Nanobody mutations against a Pseudomonas agarici DUF7716 domain-containing protein

Target, the DUF7716 domain-containing protein (possibly one domain of it): MKKYEKILDLIKENSKIQWDSAIFCNLKSWENEPENCEIIILEGDDELEDLGDIYNHIPKLALSLNVRQLLDIETLRSVIAAQNKVNPKSGVYDYVHAINHYREYDSFFELDPN

Starting nanobody, numbered sequentially like the target: QVQLQESGGGLVQAGGSLRLSCAVSGITFSTAWMYWYRQAPGKQRELVAIIFASGGANYADSAKGRFTISRDNTKNTVYLQMDNLKPEDTAVYYCNAYYRAKHYWGQGTQVTVSS

Predicted starting complex, target first:
Amino acid sequence: MKKYEKILDLIKENSKIQWDSAIFCNLKSWENEPENCEIIILEGDDELEDLGDIYNHIPKLALSLNVRQLLDIETLRSVIAAQNKVNPKSGVYDYVHAINHYREYDSFFELDPN
Amino acid sequence: QVQLQESGGGLVQAGGSLRLSCAVSGITFSTAWMYWYRQAPGKQRELVAIIFASGGANYADSAKGRFTISRDNTKNTVYLQMDNLKPEDTAVYYCNAYYRAKHYWGQGTQVTVSS
């Protein structure tokens, strides 16, 4: 398990995260103040498949920390790459919007977000 | 309550220029993605340009080289400078903000380009 104080700290070091990891946060905090939302990384099956809620597929560590999955690490890397392609000068809020767009539409940002 | 108000539309001859403005209230403007869309009668609405929170811009092919999107975060305003206007640019132009995973729309401003 790893912790980051902010999403931007994770974005800067995303290449160091194990491929089989997932990104968790308090989703209400993400909605209200995404730039300052604490990020929890659960790493591999030992953490991700050690379930506390089998029906909803929620890890014990996520329940104890009151966090839910934002996205997996491979998806985050793809979102960052797509966002950097459309705006090489992307800042924290551009990455937040790109993450939110993917979560809502299950796709990357396009010129027609429809 | 979020409000977007477009202005600067009107009638212009082909080859002319217009500058559209969109004043925004009810959001933290500097953090939003801002868009211009347009819709001609009987056609689907199409994206013209986006300006990201960091200030980078991207354009639809029909707008590249002729239109410039910009923002002034001190005035909570996004602009569309339209140069070398053509009759096919005739449309209602809409401002849109993407903020906290929601799109907010203005009422639109009419641009009419006569030949």

All structures and effects on binding were computed, and none was tested experimentally.

1. G56P+Y99N was predicted to bind better than the starting nanobody. In CDR2, G56 had only grazed target loop residues N87 and K89, whereas the proline ring rested against both. In CDR3, N99 made firmer contact with target H97 than the tyrosine had. Either closer fit could have contributed, and this mutant became the incumbent.

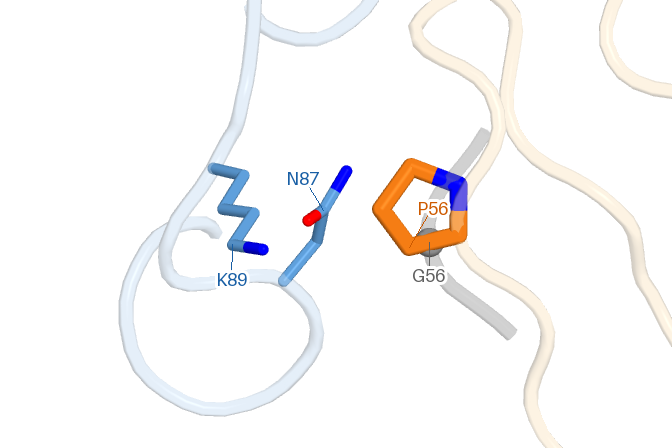
G56P beside target N87 and K89, with the old side chain in gray, the new one in orange and target residues in blue. Throughout, dashed lines are the polar contacts of just the one model drawn; the text follows the consensus of the predictions, so the two can differ.

2. Y98N+A101S was predicted to bind much worse than the incumbent. CDR3 residue Y98 had lain against target H97 and hydrogen-bonded to the backbone of target H101, but the smaller asparagine only brushed H97. Binder S101 loosened alanine's contact with target N100. Binder S54 also lost its backbone hydrogen bond to target D94, and binder N99 its packing against H97, suggesting a disturbance beyond the mutated sites.

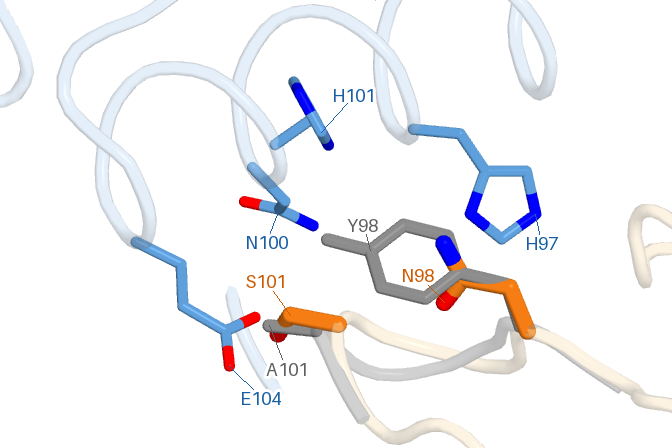
Y98N+A101S with target H97, N100, H101 and E104.

3. Y35N+P56A was expected to help binding. The mutated sites did not explain why: CDR1 residue N35 gave up tyrosine's contact with target F109, and A56 kept only a light touch on target N87. Elsewhere, binder L47 reached F109, binder F52 reached target D94, and the backbone of binder D61 hydrogen-bonded to target D112. These gains may have outweighed the losses, which included the bond from binder S54 to the target K89 backbone. Both mutations were carried forward.

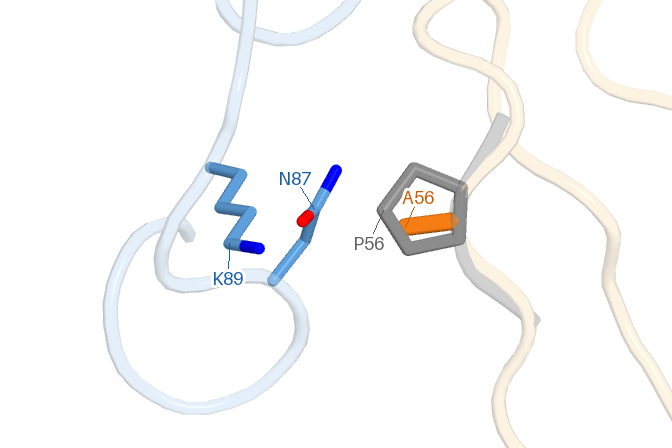
P56A with target N87 and K89.

4. Y98S+R100K was predicted to impair binding severely. The mutant could not be placed reliably on the target, so its contacts were unknown. In the incumbent, Y98 had rested against target H97 and N100 and bonded to the target H101 backbone, while binder R100 had hydrogen-bonded to target N32. Serine lacks the ring's reach, and lysine keeps arginine's charge with fewer hydrogen-bond donors, so both were plausible causes.

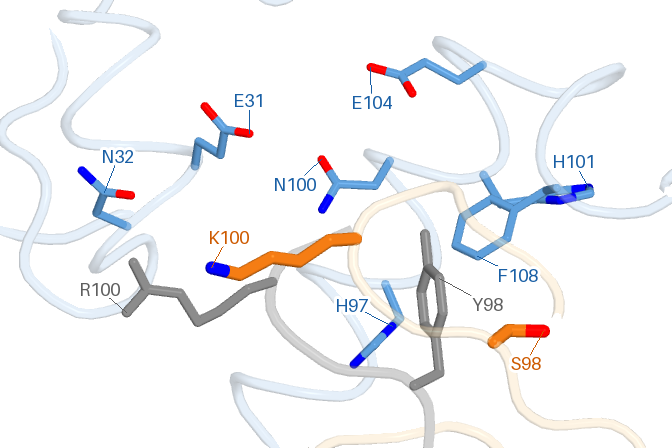
Y98S+R100K with target E31, N32, H97, N100, H101, E104 and F108.

5. For T31I+Y98P, predicted binding was far worse, and no dependable binding mode emerged. CDR1 residue T31 had leaned on target Y93 and hydrogen-bonded through its backbone to target H97, a bond isoleucine could in principle keep. Proline at 98 removed the aromatic ring and a backbone NH, and may also have distorted CDR3.

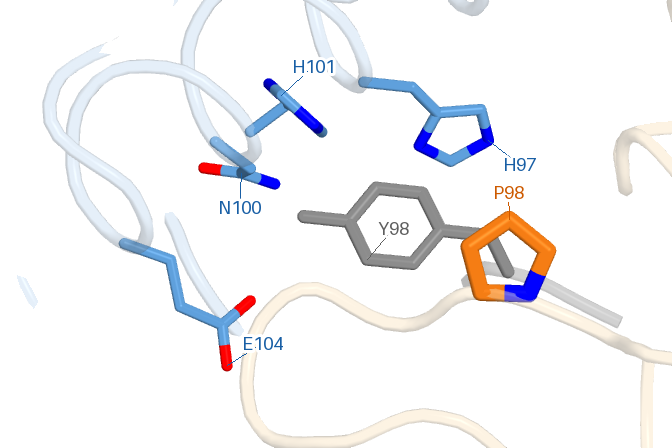
Y98P, laid onto the earlier design's pose, with target H97, N100, H101 and E104.

6. S54Y+A56I was expected to hurt binding. In CDR2, S54 had hydrogen-bonded to target N87 and, through both side chain and backbone, to target D94. Tyrosine traded those bonds for packing against target G91, V92 and Y93, while I56 pressed more closely on N87. Binder F52 lost contact with D94, and binder Y98 with target N100. The added bulk apparently did not repay the lost interactions.

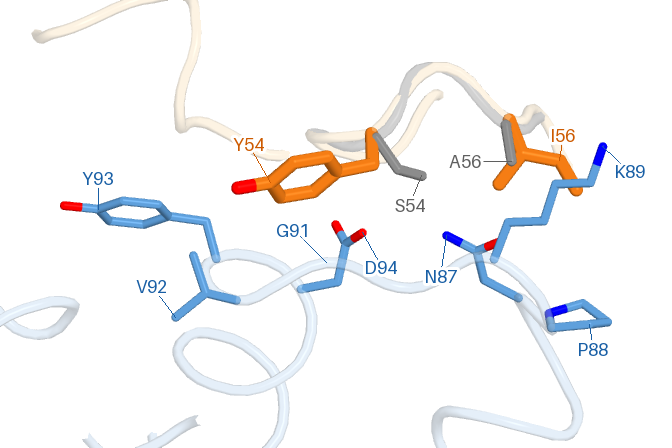
S54Y+A56I with target N87, P88, K89, G91, V92, Y93 and D94.

7. W33N+H103F was predicted to bind much worse, and its position on the target was uncertain. CDR1 residue W33 had contacted target Q83, D94, H97, A98 and F109 and hydrogen-bonded to D94. An indole offers a broad nonpolar face together with an NH donor, and asparagine can mimic only the donor. Binder H103 had merely skimmed target Y105, making the tryptophan the likelier loss.

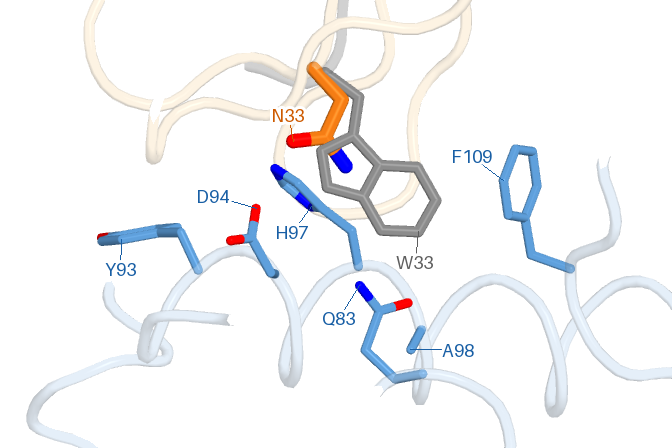
W33N, laid onto the earlier design's pose, with target Q83, Y93, D94, H97, A98 and F109.

8. Y59G+A101P was predicted to impair binding greatly. No convincing complex was obtained. CDR2 residue Y59 had sat at the fringe of target L111 and D112, and binder A101 against target N100. Those modest contacts explained little, though glycine could have loosened the strand and proline could have bent CDR3.

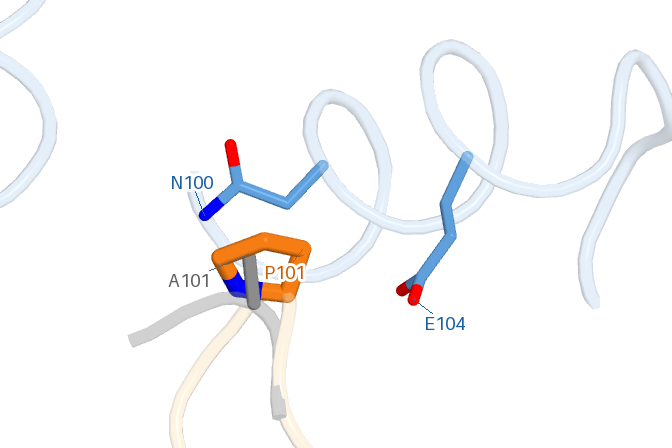
A101P, laid onto the earlier design's pose, with target N100 and E104.

9. With W33Y+F52Y, the nanobody was expected to bind far worse and had no trustworthy placement. Binder W33 and F52 had both contacted target D94 and F109, with F52 also covering target V86 and N87. Tyrosine at 33 would shrink the ring and move its hydrogen-bond donor, while at 52 it would add a hydroxyl to a close fit. Keeping both positions aromatic was apparently not enough.

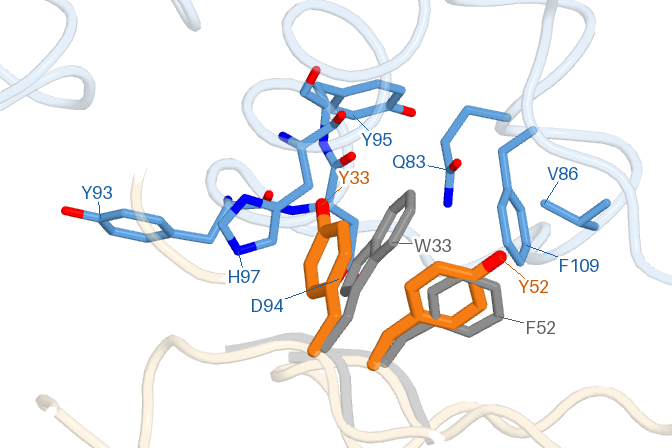
W33Y+F52Y, laid onto the earlier design's pose, with target Q83, V86, Y93, D94, Y95, H97 and F109.

10. T31I+Y59N was predicted to bind worse. Binder I31 preserved threonine's contact with target Y93 and its backbone bond to target H97, but N59 lost tyrosine's faint contact with target L111 and D112. In CDR3, Y98 drew away from target N100, N99 loosened from H97, and R100 lost its bond to target N32. Isoleucine could evidently be accommodated at 31, which pointed toward the proline as the larger problem in mutant 5.

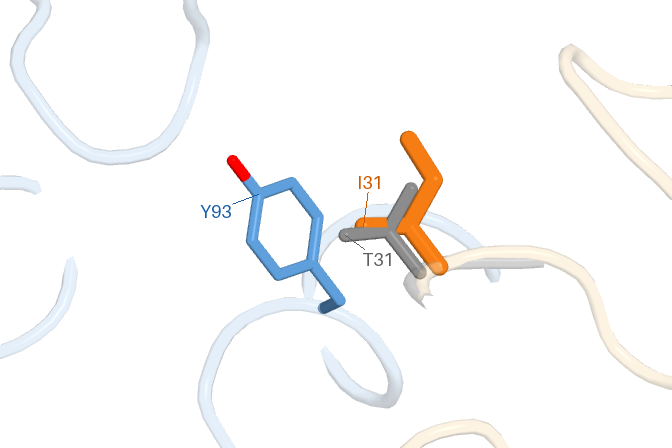
T31I with target Y93.

11. N35L+Y98F was predicted to improve binding. Where binder N35 had made no consistent contact, leucine supplied a nonpolar partner for target F109. Binder F98 gave up tyrosine's hydrogen bond but kept its contacts with target H97 and N100 and added packing against target H101, so the hydroxyl seemed dispensable. Binder H103 settled against target Y105, while binder I50 lost contact with target L111. The two mutations were not tested apart, and both entered the incumbent.

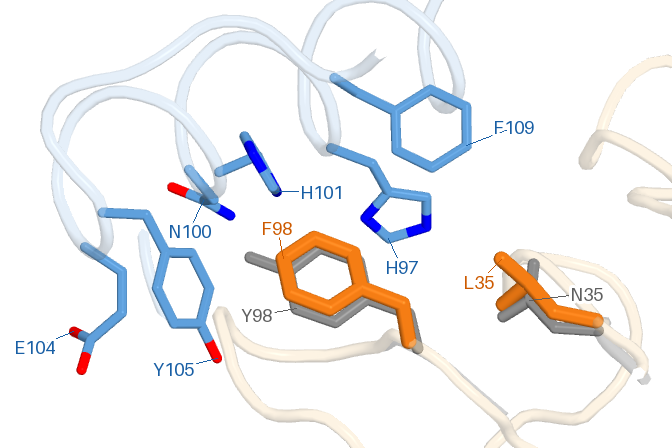
N35L+Y98F with target H97, N100, H101, E104, Y105 and F109.

12. F52M+S54I was expected to hurt binding badly. Binder M52 still reached target V86, N87 and D94 but missed target F109. Binder I54 retained the backbone bond to D94 and lay against it, but had no hydroxyl for the side-chain bonds to N87 and D94. Binder W33 also lost contact with target Q83. As in mutant 6, a bulky residue seemed a poor substitute for serine beside this carboxylate.

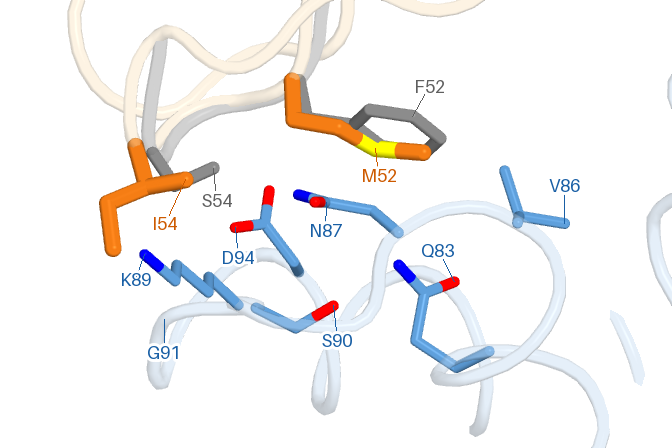
F52M+S54I with target Q83, V86, N87, K89, S90, G91 and D94.

13. A53H+F98L was predicted to bind far worse. Its orientation on the target remained unresolved. Binder A53 had hydrogen-bonded to target D94 through its backbone, and histidine may have crowded that close approach. Leucine at 98 stayed nonpolar but lacked the flat ring that had fitted against target H97, N100 and H101.

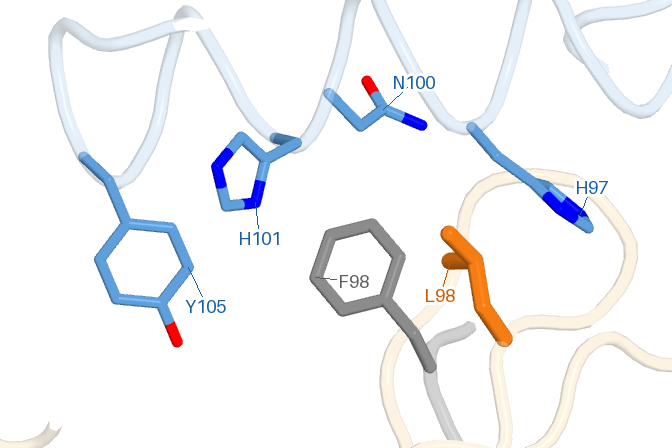
F98L with target H97, N100, H101 and Y105.

14. N58Y+R100K was predicted to impair binding substantially. In CDR2, N58 had hydrogen-bonded to the backbone of target V86 and touched target L111. Tyrosine contacted V86, N87 and L111 of the target but lost that bond. Binder K100, like the arginine in this incumbent, made only glancing contacts. Binder W33 slipped from target Q83 and binder L47 from target F109, so the larger ring may have displaced the interface, although lysine could not be excluded as a cause.

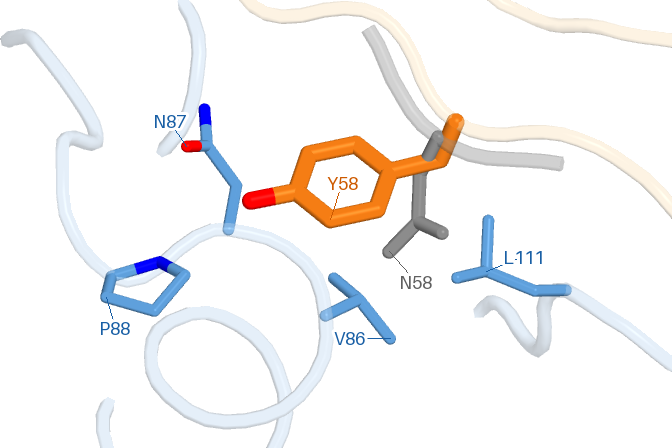
N58Y with target V86, N87, P88 and L111.

15. L35G+A101R was expected to bind much worse and gave no credible bound arrangement. Glycine removed the side chain that had met target F109, but N35 had also lacked that contact in an earlier incumbent, so this alone seemed insufficient. Glycine may have destabilized the strand, or arginine may have been too large where binder A101 had met target N100.

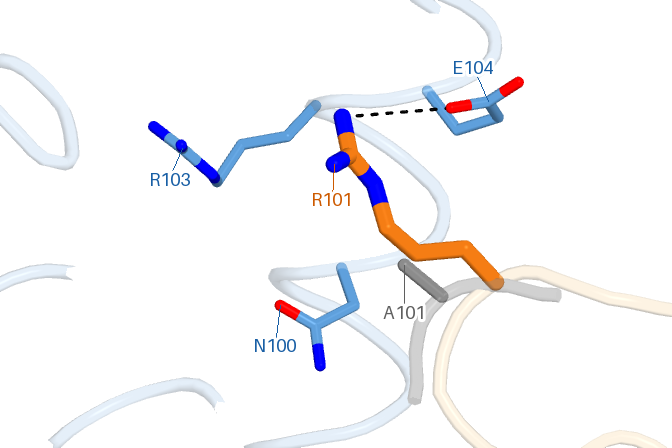
A101R with target N100, R103 and E104.

16. For T31F+A32L, the prediction was much worse binding. Binder F31 kept the contact with target Y93 and the backbone bond to target H97, binder L32 grazed H97 as alanine had, and binder A101 gained contact with target E104. The contacts did not account for the result, though the extra bulk may have strained CDR1.

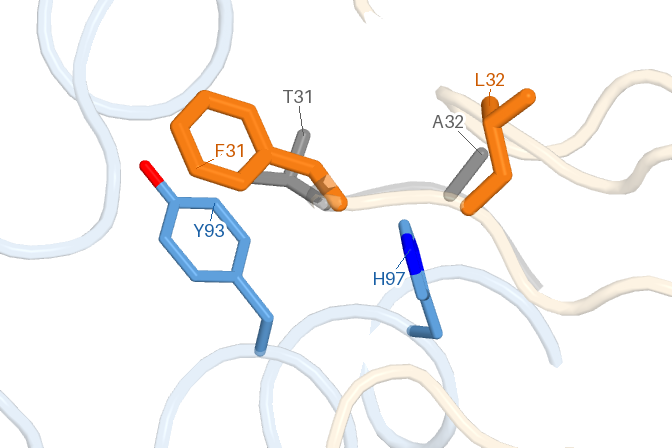
T31F+A32L with target Y93 and H97.

17. F98N+N99D was predicted to impair binding sharply. Binder N98 kept only a trace of contact with target H97 and none of the ring's packing against target N100 and H101, echoing mutant 2. Binder D99 added a negative charge while remaining as marginal to H97 as asparagine had been in this incumbent. Binder F52 also lost target F109. The missing ring was the most apparent cause.

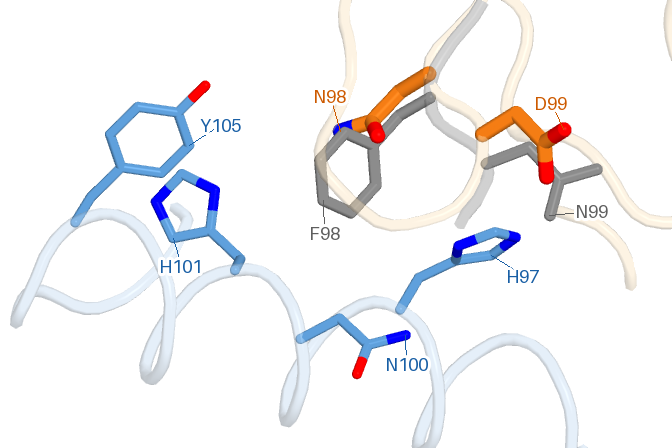
F98N+N99D with target H97, N100, H101 and Y105.

18. T31I+F98W was predicted to bind far worse, with no reliable model of the complex. Since I31 had kept threonine's contacts in mutant 10, tryptophan was the stronger suspect. Its indole may have been too large for the place phenylalanine occupied against target H97, N100 and H101.

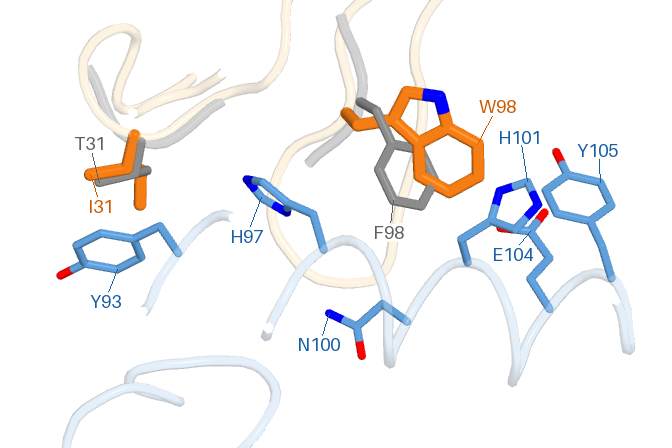
T31I+F98W with target Y93, H97, N100, H101, E104 and Y105.

The best design was mutant 11, which differed from the start by Y35L+G56A+Y98F+Y99N and was predicted to bind far better, with a confidently modeled interface.

Final sequence: QVQLQESGGGLVQAGGSLRLSCAVSGITFSTAWMLWYRQAPGKQRELVAIIFASGAANYADSAKGRFTISRDNTKNTVYLQMDNLKPEDTAVYYCNAFNRAKHYWGQGTQVTVSS

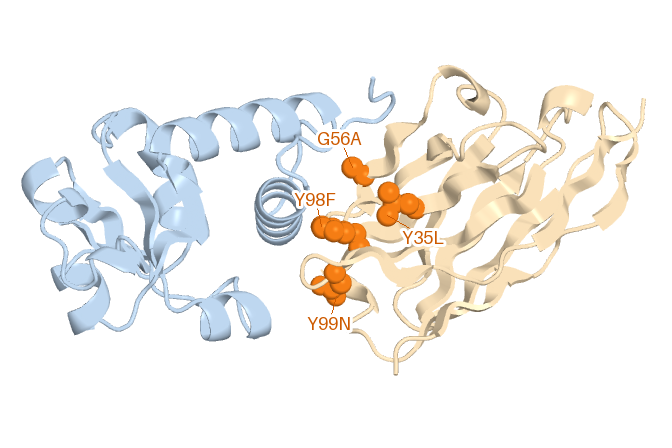
The final complex, with the target in pale blue, the binder in pale orange and side chains that differ from the start as orange spheres.

Because mutations came in pairs, the preferences at single positions remained inferences. The predictions favored a binder with W33 spanning target Q83, D94, H97, A98 and F109, and F52 covering target V86, N87, D94 and F109. Nonpolar binder residues L35, L47 and I50 completed the patch around F109. Target D94 was best served by hydrogen bonds from binder W33, the A53 backbone and a small, polar S54, which also bonded to target N87. Binder N58 added a bond to the target V86 backbone.

Along the target helix bearing H97, N100 and H101, the predictions favored a six-membered aromatic ring at binder position 98, phenylalanine in the best design, with a small alanine at binder position 101 and T31 against target Y93. They disfavored small, aliphatic or larger bicyclic residues at 98, replacement of W33 or F52, and extra bulk at binder positions 31, 32, 53, 54, 58 and 101, even where it added contacts.